Designing a nanobody against a DUF4145 domain

The surface this nanobody covers is mostly helical. It joins the amino terminus, a middle stretch and the last helix of the target, a DUF4145 domain-containing protein from Pseudonocardia, and it mixes hydrophobic side chains with charged and polar ones. The structures and binding outcomes described here are all computed predictions, not measurements.

Target sequence: MTYSKRIETMRVIAGGHPSLSQSNKIQAIYGEFNSIKSCFRRKGAAGWLLSVLYTTRALDTCLSEIISSKHWTPKGAALGGYLKELEARAVLTAVERQLYQATVVKKRNRYMHEAGATPSNVEADRILTDMHACFVIVTSRV

Starting nanobody: EVQLVESGGGVVQPGGSLRLSCVASRIIVEDHLMAWYRQTPGNQRDWLATISESGITTYADSVKGRFTVSRDNAKNTVYLQMNSLRPEDTALYYCRDLYYKYWGQGTLVTVSS

The two are predicted to dock like this:
Amino acid sequence: MTYSKRIETMRVIAGGHPSLSQSNKIQAIYGEFNSIKSCFRRKGAAGWLLSVLYTTRALDTCLSEIISSKHWTPKGAALGGYLKELEARAVLTAVERQLYQATVVKKRNRYMHEAGATPSNVEADRILTDMHACFVIVTSRV
Amino acid sequence: EVQLVESGGGVVQPGGSLRLSCVASRIIVEDHLMAWYRQTPGNQRDWLATISESGITTYADSVKGRFTVSRDNAKNTVYLQMNSLRPEDTALYYCRDLYYKYWGQGTLVTVSS
């Protein structure tokens, strides 16, 4: 599946999910999706790095809005804490939480803290793939 | 227009086994997040199992250890192997493409003594 098709499917899901479509942040979420697509279209080291940042920020915002709409208290203020809360609510299994902690959260943290580290196009695409799967799994269960 | 066609349902005694199939058209199941659900009359569809693009499988607690999701990419087919069946497993079983939210028509499993 291409990055463009992944973004299209996530936009459709966000527009049809009450926790996201009725959020006052829905336009910001669409903006994040557009930024991911633009980064992949640009290509190159700067594009791949920015795609990771936008990918993880988009997921963070979506999960935060879902958790808020359910009136749940997150286990922490960042994406890792949101994944833990979703596991505690049985929205994610322990396997899924551990997977997305490793493939999305830890990968973002590496590129936020390691000077000179730049993802390849393959790695950026894999991070988007894992983010897309996480988003779809969560929205299919709440 | 994607079509998902479930088959393999039937009547089986408690403790028995069945293998359900879901044949897809116009998508490649290997490239999609595929899931199995079941529904009893008057209730919502319950998630049972998921198979990811990378082949990672996850299960609801109610079926873990008894049910196995798998796929055959050459046949564009997803399977649900159901073992140690119980009367409470009686339901209409659906496969689903989670990326495009397509559903099949379902296949009926009846577990009765």

Numbering runs sequentially along each chain, without an antibody scheme. At the start, the binder's CDR1 loop meets target Met1, Ala133, Val136 and Ile137. CDR2 reaches target Arg6, Val95, Glu96 and Leu99, while CDR3 lies across Met1, Thr9, Ile13, His132 and Val136. Every replacement is in the binder, and each mutant is made from and compared with the parent, the best design so far.

We begin with T58Y in CDR2. Binder Thr58 rests against target Val95 and Glu96 and hydrogen-bonds to the glutamate. The predicted consequence of T58Y is greatly weakened binding. The mutant has no reliable docked position, so its contacts cannot be read. Possibly the large ring does not fit where a compact threonine does.

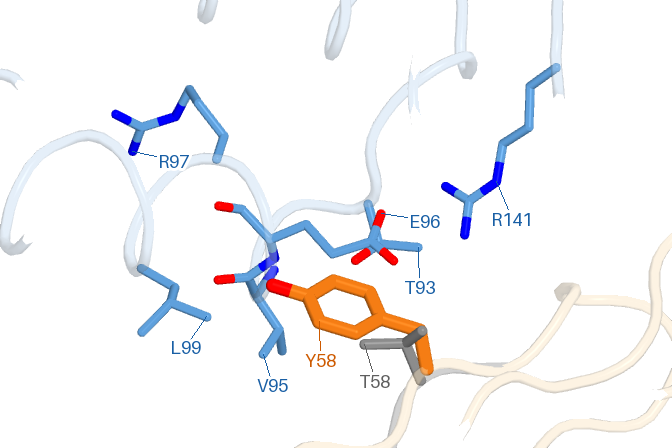
T58Y laid onto the parent's pose near target Val95 and Glu96, with the old side chain gray, the new one orange and target residues blue. Throughout, dashed lines are the polar contacts of just the one model drawn; a bond that most other predictions lack is treated as absent in the text.

T50R/Y100Q changes two loops. Binder Thr50 in CDR2 grazes target Arg141, and binder Tyr100 in CDR3 sits against target Thr9. The takeaway for this pair is that predicted binding deteriorates sharply. The binder cannot be placed with confidence. A new arginine beside target Arg141 could bring crowding and repulsion, but the tyrosine ring is lost too, and the effects cannot be separated.

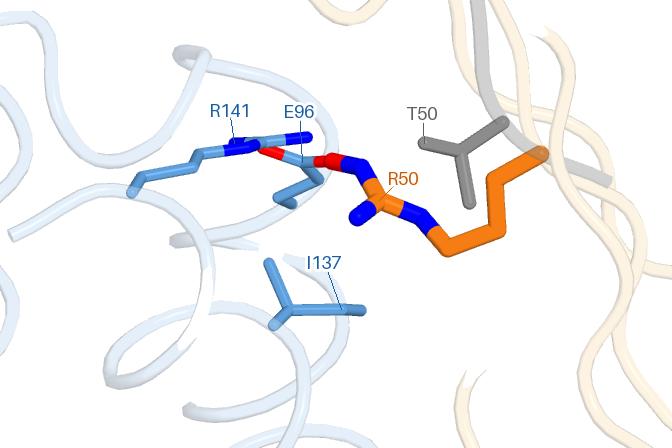
T50R with target Glu96, Ile137 and Arg141.

In T50K/R96F, both original residues make only faint contact: binder Thr50 with target Arg141, and binder Arg96 in CDR3 with target Ser140. Carrying these replacements, the binder is predicted to attach far less firmly. Again no dependable arrangement emerges. Lysine also puts a long, positive side chain near Arg141, though the phenylalanine could equally be responsible.

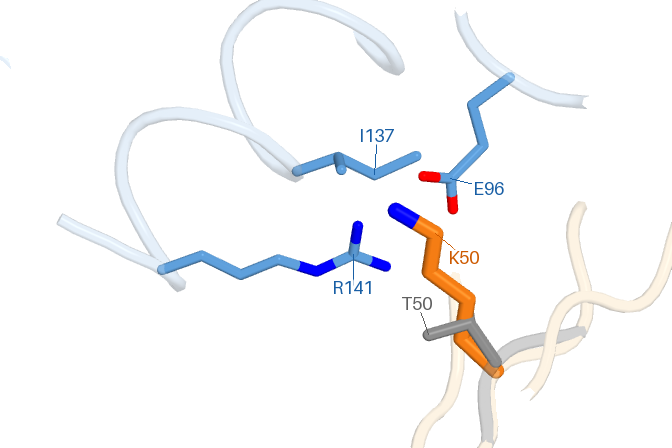
T50K laid onto the parent's pose, beside target Glu96, Ile137 and Arg141.

S52Y replaces a CDR2 serine that has no consistent contact with the target. This mutant's predicted affinity is higher than the parent's, and it becomes the new parent. Binder Tyr52 hydrogen-bonds to target Glu96 and Tyr100 and lies against target Leu99, Tyr100, Ala133 and Ile137, while binder Thr58 lets go of Val95. The ring probably helps by covering a largely hydrophobic patch that serine leaves open, with polar partners nearby to accommodate its hydroxyl.

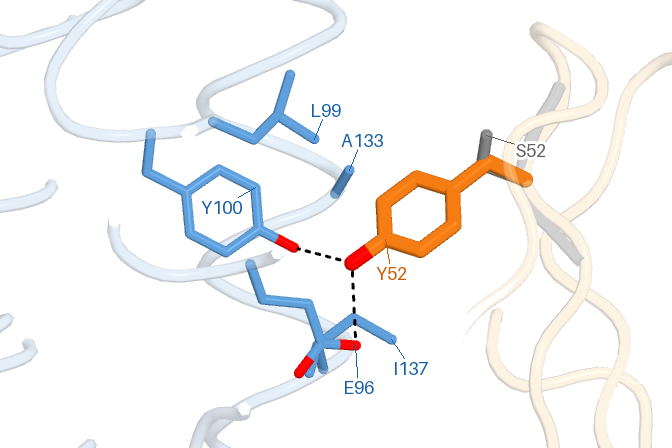
S52Y among target Glu96, Leu99, Tyr100, Ala133 and Ile137.

H32R/Y100T replaces binder His32, which touches target Met1, and binder Tyr100, which touches target Thr9. With this pair, the binder is expected to bind about as tightly as the parent, which is kept. Neither new side chain holds a steady contact. Elsewhere, binder Tyr37 and Lys101 gain hydrogen bonds to the backbones of target Ser140 and Gly16, respectively, and binder Leu98 settles against Ser140. These gains may offset the losses.

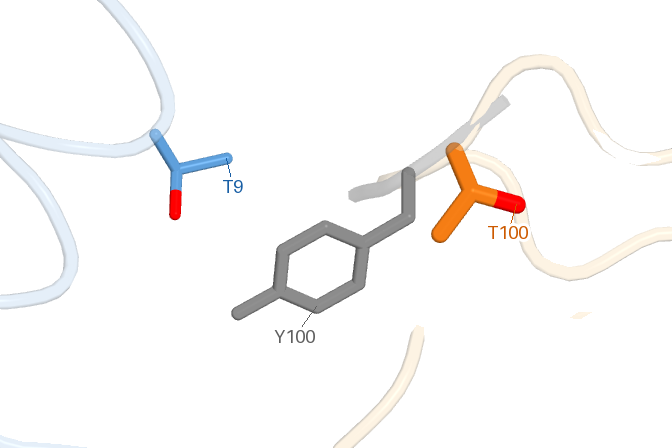
Y100T beside target Thr9.

Y59P alters a CDR2 tyrosine that only brushes target Thr93. The predicted consequence is weakened binding. Proline brushes the same residue, so the contacts do not explain the result. Its ring restricts the backbone and removes an amide hydrogen, which may disturb the strand that also carries binder Thr58.

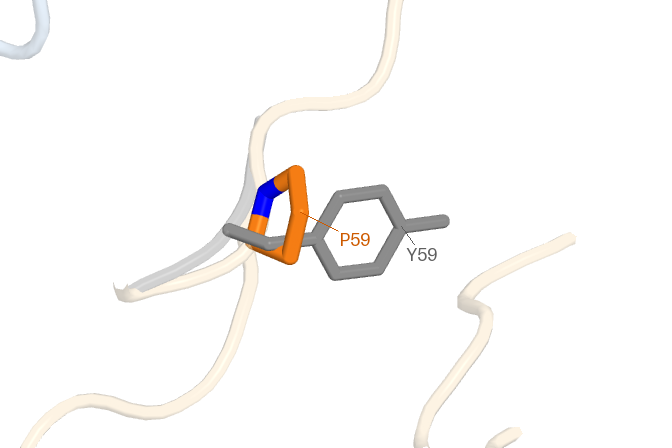
Y59P, with no target residue close enough to be drawn.

Y52W acts on the binder tyrosine that bonds to target Glu96 and Tyr100 and covers Leu99, Ala133 and Ile137. Here the takeaway is that modelled binding deteriorates greatly. Tryptophan touches target Glu96, Leu99 and Tyr100, but the hydrogen bonds and the contacts with Ala133 and Ile137 disappear. Binder His32 also leaves target Met1, and binder Ile56 leaves Leu99. The double ring seems too bulky to seat well.

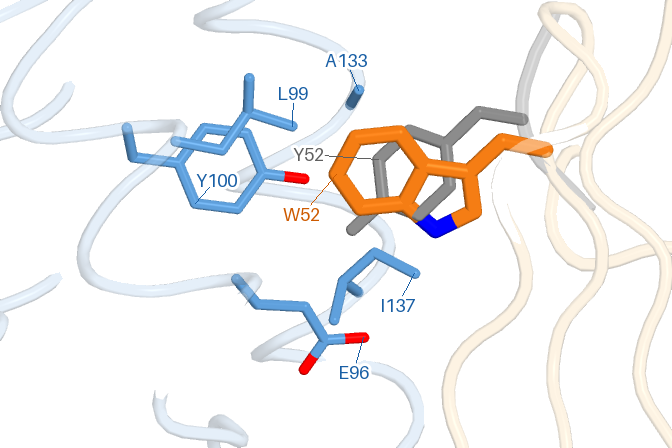
Y52W among target Glu96, Leu99, Tyr100, Ala133 and Ile137.

L98P replaces a CDR3 leucine in light contact with target Ile13, Val136, Ile137 and Ser140. Carrying L98P, the binder is expected to attach much less firmly. No trustworthy pose is found. Since the leucine's contacts are so slight, a likely cause is that proline distorts the loop carrying its neighbours to the target.

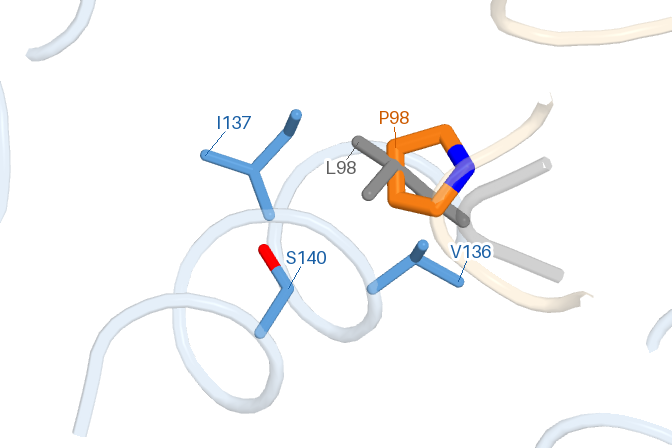
L98P near target Val136, Ile137 and Ser140.

K101M changes a CDR3 lysine that, in the current parent, just reaches target Gly16. Predicted affinity is higher than the parent's, and K101M is carried forward alongside S52Y. Methionine lies against target Ile13, and its flexible, uncharged chain plausibly suits that hydrophobic neighbour better than lysine does.

The interface also shifts. Binder Tyr37 bonds to the backbone of target Ser140, binder Leu98 meets Val136, and binder Tyr52 gains packing with Glu96 while losing Ala133. Binder His32 leaves target Met1, and the salt bridge from binder Glu53 to target Arg6 is lost, so that bridge appears dispensable.

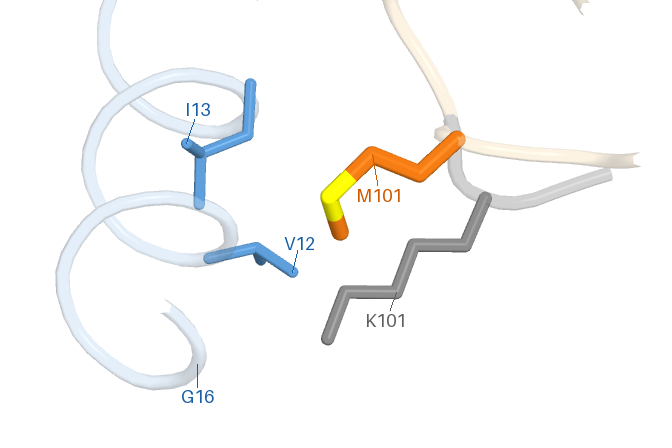
K101M beside target Val12, Ile13 and Gly16.

T50P/R96K replaces two residues that now form hydrogen bonds, binder Thr50 to target Arg141 and binder Arg96 to the backbone of target Ser140. With these replacements, the binder is expected to bind far less tightly. Proline touches target Ile137, lysine finds no steady partner, and both bonds vanish. So do those from binder Tyr37 to Ser140 and from binder Tyr52 to Glu96, although the salt bridge to target Arg6 returns. Disruption of this polar network is a plausible cause, with neither replacement singled out.

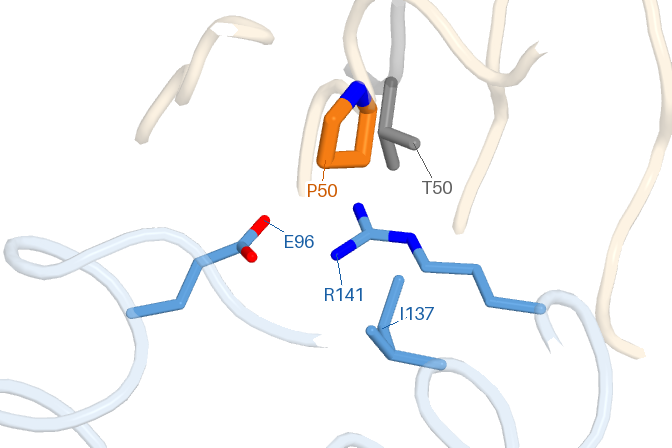
T50P with target Glu96, Ile137 and Arg141.

E30R/Y99F combines a change at binder Glu30, a CDR1 residue with no steady target contact, with one at binder Tyr99, which touches target Met1, His132 and Val136. The predicted consequence is strengthened binding, and both replacements join the parent.

Binder Arg30 still has no stable partner. Binder Phe99 keeps target Met1 and His132 and trades Val136 for Lys5, Arg6 and Thr9, while binder Met101 extends to Val136 and Ser140. Without its hydroxyl, the ring may nestle more easily against the nonpolar portions of these side chains. The charge reversal at position 30 could also contribute, so the credit belongs to the pair.

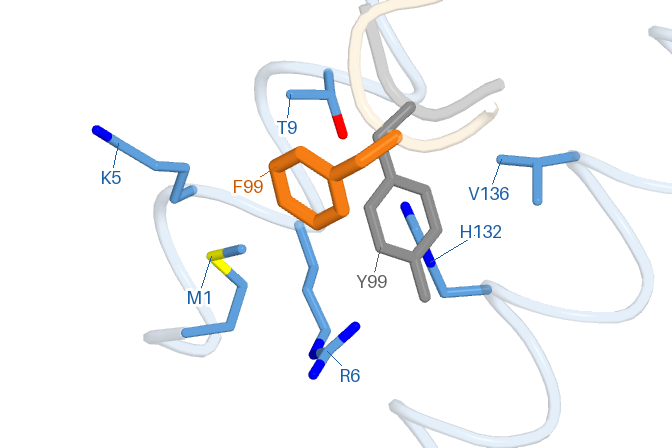
Y99F among target Met1, Lys5, Arg6, Thr9, His132 and Val136.

T58V swaps a hydroxyl for a methyl group at binder Thr58, which touches and hydrogen-bonds to target Glu96. The takeaway is that predicted binding holds steady, and the parent keeps threonine. Valine loses the bond but contacts both Val95 and Glu96 of the target. Set beside T58Y, this suggests that a compact, branched shape matters more here than the hydrogen bond.

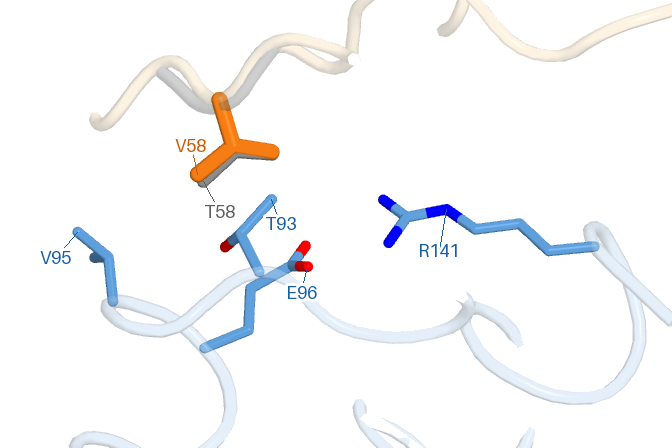
T58V near target Thr93, Val95, Glu96 and Arg141.

L98P is next made in the current parent, where binder Leu98 sits against target Val136 and Ser140. Carrying it, the binder is predicted to attach far less firmly. Proline only skims target Val136, Ile137 and Ser140. Binder Phe99 picks up Ala133 and Val136, but binder Tyr37 loses its bond to the Ser140 backbone, binder Leu33 leaves Ala133, and binder Tyr52 stops packing against target Tyr100. Such scattered changes fit the idea of a distorted loop.

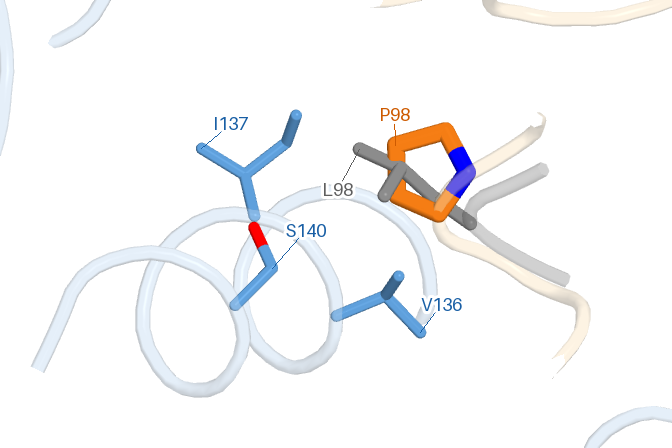
L98P beside target Val136, Ile137 and Ser140.

Y52V shrinks binder Tyr52, which bonds to target Glu96 and Tyr100 and also lies against Leu99 and Ile137. Predicted affinity is similar to the parent's, and tyrosine stays. Valine makes only marginal contact with target Tyr100 and Ile137, but binder Leu33 gains Val136 and binder Thr58 regains Val95. That neighbouring packing may compensate. Although tyrosine is favored over serine earlier, its ring and hydrogen bonds do not appear essential in this parent.

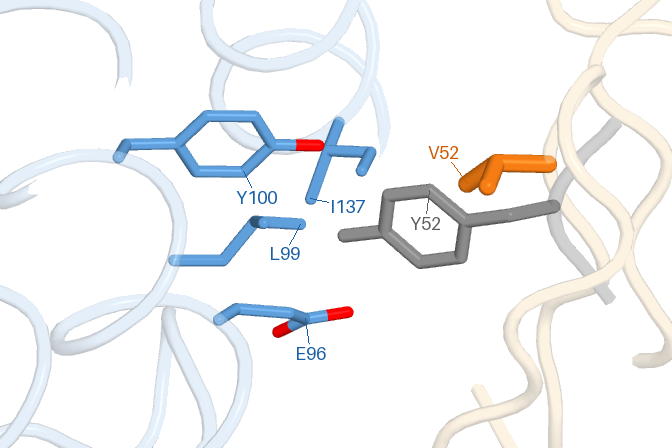
Y52V among target Glu96, Leu99, Tyr100 and Ile137.

F99D replaces the binder ring that spans target Met1, Lys5, Arg6, Thr9 and His132. With F99D, the binder is expected to bind much less tightly. Aspartate retains only Met1 and His132 and forms no salt bridge with Lys5 or Arg6. Binder Tyr100 gains target Met1 and Lys5, and binder Glu53 pairs with target Arg126, but binder Leu33 and Tyr52 lose Ile137 and binder Arg96 loses its bond to Ser140. Despite the nearby positive charges, this site seems to prefer a broad nonpolar surface.

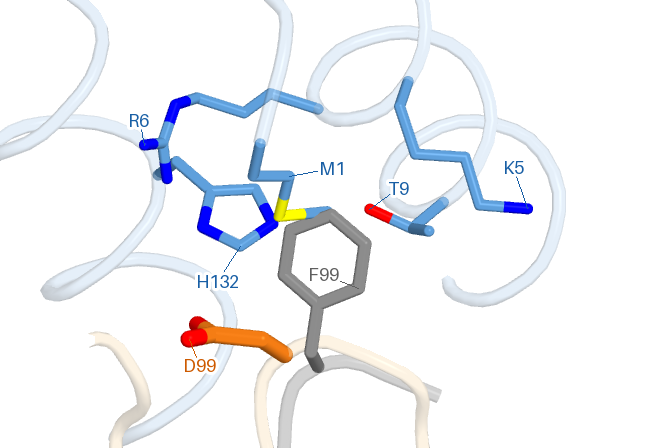
F99D among target Met1, Lys5, Arg6, Thr9 and His132.

Y52W is also made in this parent, where binder Tyr52 bonds to target Glu96 and Tyr100 and touches Leu99 and Ile137. The predicted consequence is weakened binding. Tryptophan keeps target Leu99, Tyr100 and Ile137 but loses the hydrogen bonds and its contact with Glu96. Since valine is tolerated without those bonds, excess bulk is the likelier explanation.

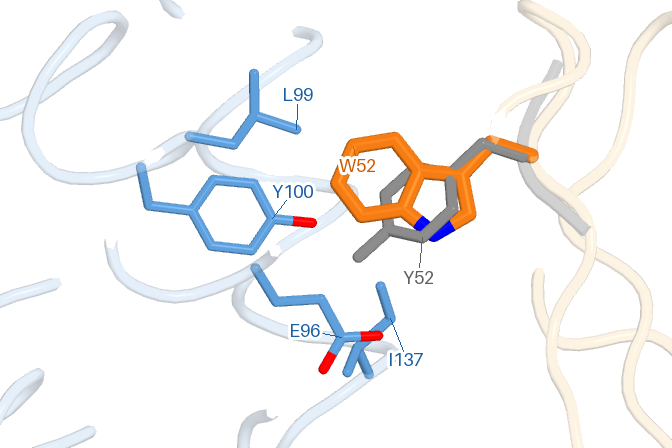
Y52W beside target Glu96, Leu99, Tyr100 and Ile137.

T58P/R96T replaces binder Thr58, bonded to target Glu96, and binder Arg96, which lies against target Ser140 and bonds to its backbone. The takeaway is that predicted binding deteriorates severely. Proline touches target Thr93 and Glu96 without a hydrogen bond, and the new threonine has no steady contact. Binder Leu98 leaves Ser140, and binder Phe99 trades Lys5 and Arg6 for Val136. Backbone strain from proline, the loss of arginine's reach, or both may be responsible.

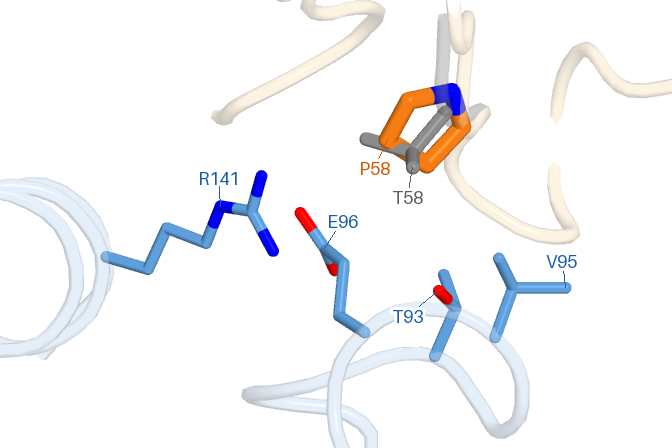
T58P near target Thr93, Val95, Glu96 and Arg141.

R96Q/F99E changes binder Arg96, at target Ser140, and binder Phe99, which spans target Met1, Lys5, Arg6, Thr9 and His132. Carrying the pair, the binder is predicted to attach far less firmly. Glutamine makes no lasting contact, and glutamate keeps only Met1 and His132. Binder Met101 also loses target Val136 and Ser140, and binder Leu33 exchanges Ile137 for Val136. The resemblance to F99D suggests that an acid at position 99 could be enough, leaving glutamine's share unknown.

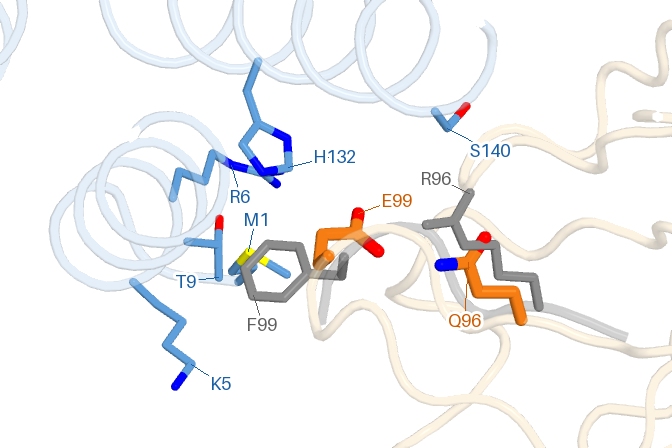
R96Q/F99E with target Met1, Lys5, Arg6, Thr9, His132 and Ser140.

The best design overall carries E30R/S52Y/Y99F/K101M. It is predicted to bind far better than the starting nanobody, and its interface is modelled with confidence.

Final nanobody: EVQLVESGGGVVQPGGSLRLSCVASRIIVRDHLMAWYRQTPGNQRDWLATIYESGITTYADSVKGRFTVSRDNAKNTVYLQMNSLRPEDTALYYCRDLFYMYWGQGTLVTVSS

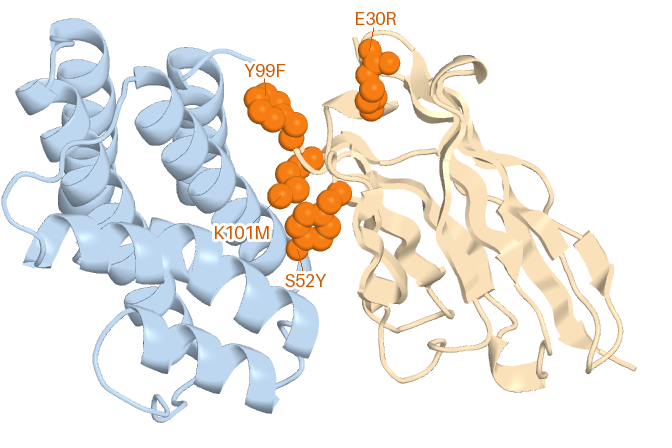
The whole final complex, with the target pale blue, the binder pale orange and the side chains that differ from the start as orange spheres.

The predictions favor a binder that covers this target's nonpolar surfaces with side chains of the right size. Binder position 99 suits an aromatic ring against target Met1, Thr9, His132 and the stems of Lys5 and Arg6. Position 101 suits methionine against target Ile13 and Val136, with leucines at 33 and 98 covering more of the last helix. Position 52 takes tyrosine between target Glu96, Leu99, Tyr100 and Ile137, though valine serves about as well in the final design. Position 58 needs something compact, such as threonine or valine, beside target Glu96.

The predictions also favor keeping the polar contacts from binder Tyr37 and Arg96 to target Ser140, and from binder Thr50 to target Arg141, although positions 50 and 96 are only ever changed in pairs of replacements and Tyr37 is untested. They argue against acids at binder position 99, tryptophan at 52, tyrosine at 58, proline at 59 or 98 and, more tentatively, a long positive side chain at 50 facing target Arg141.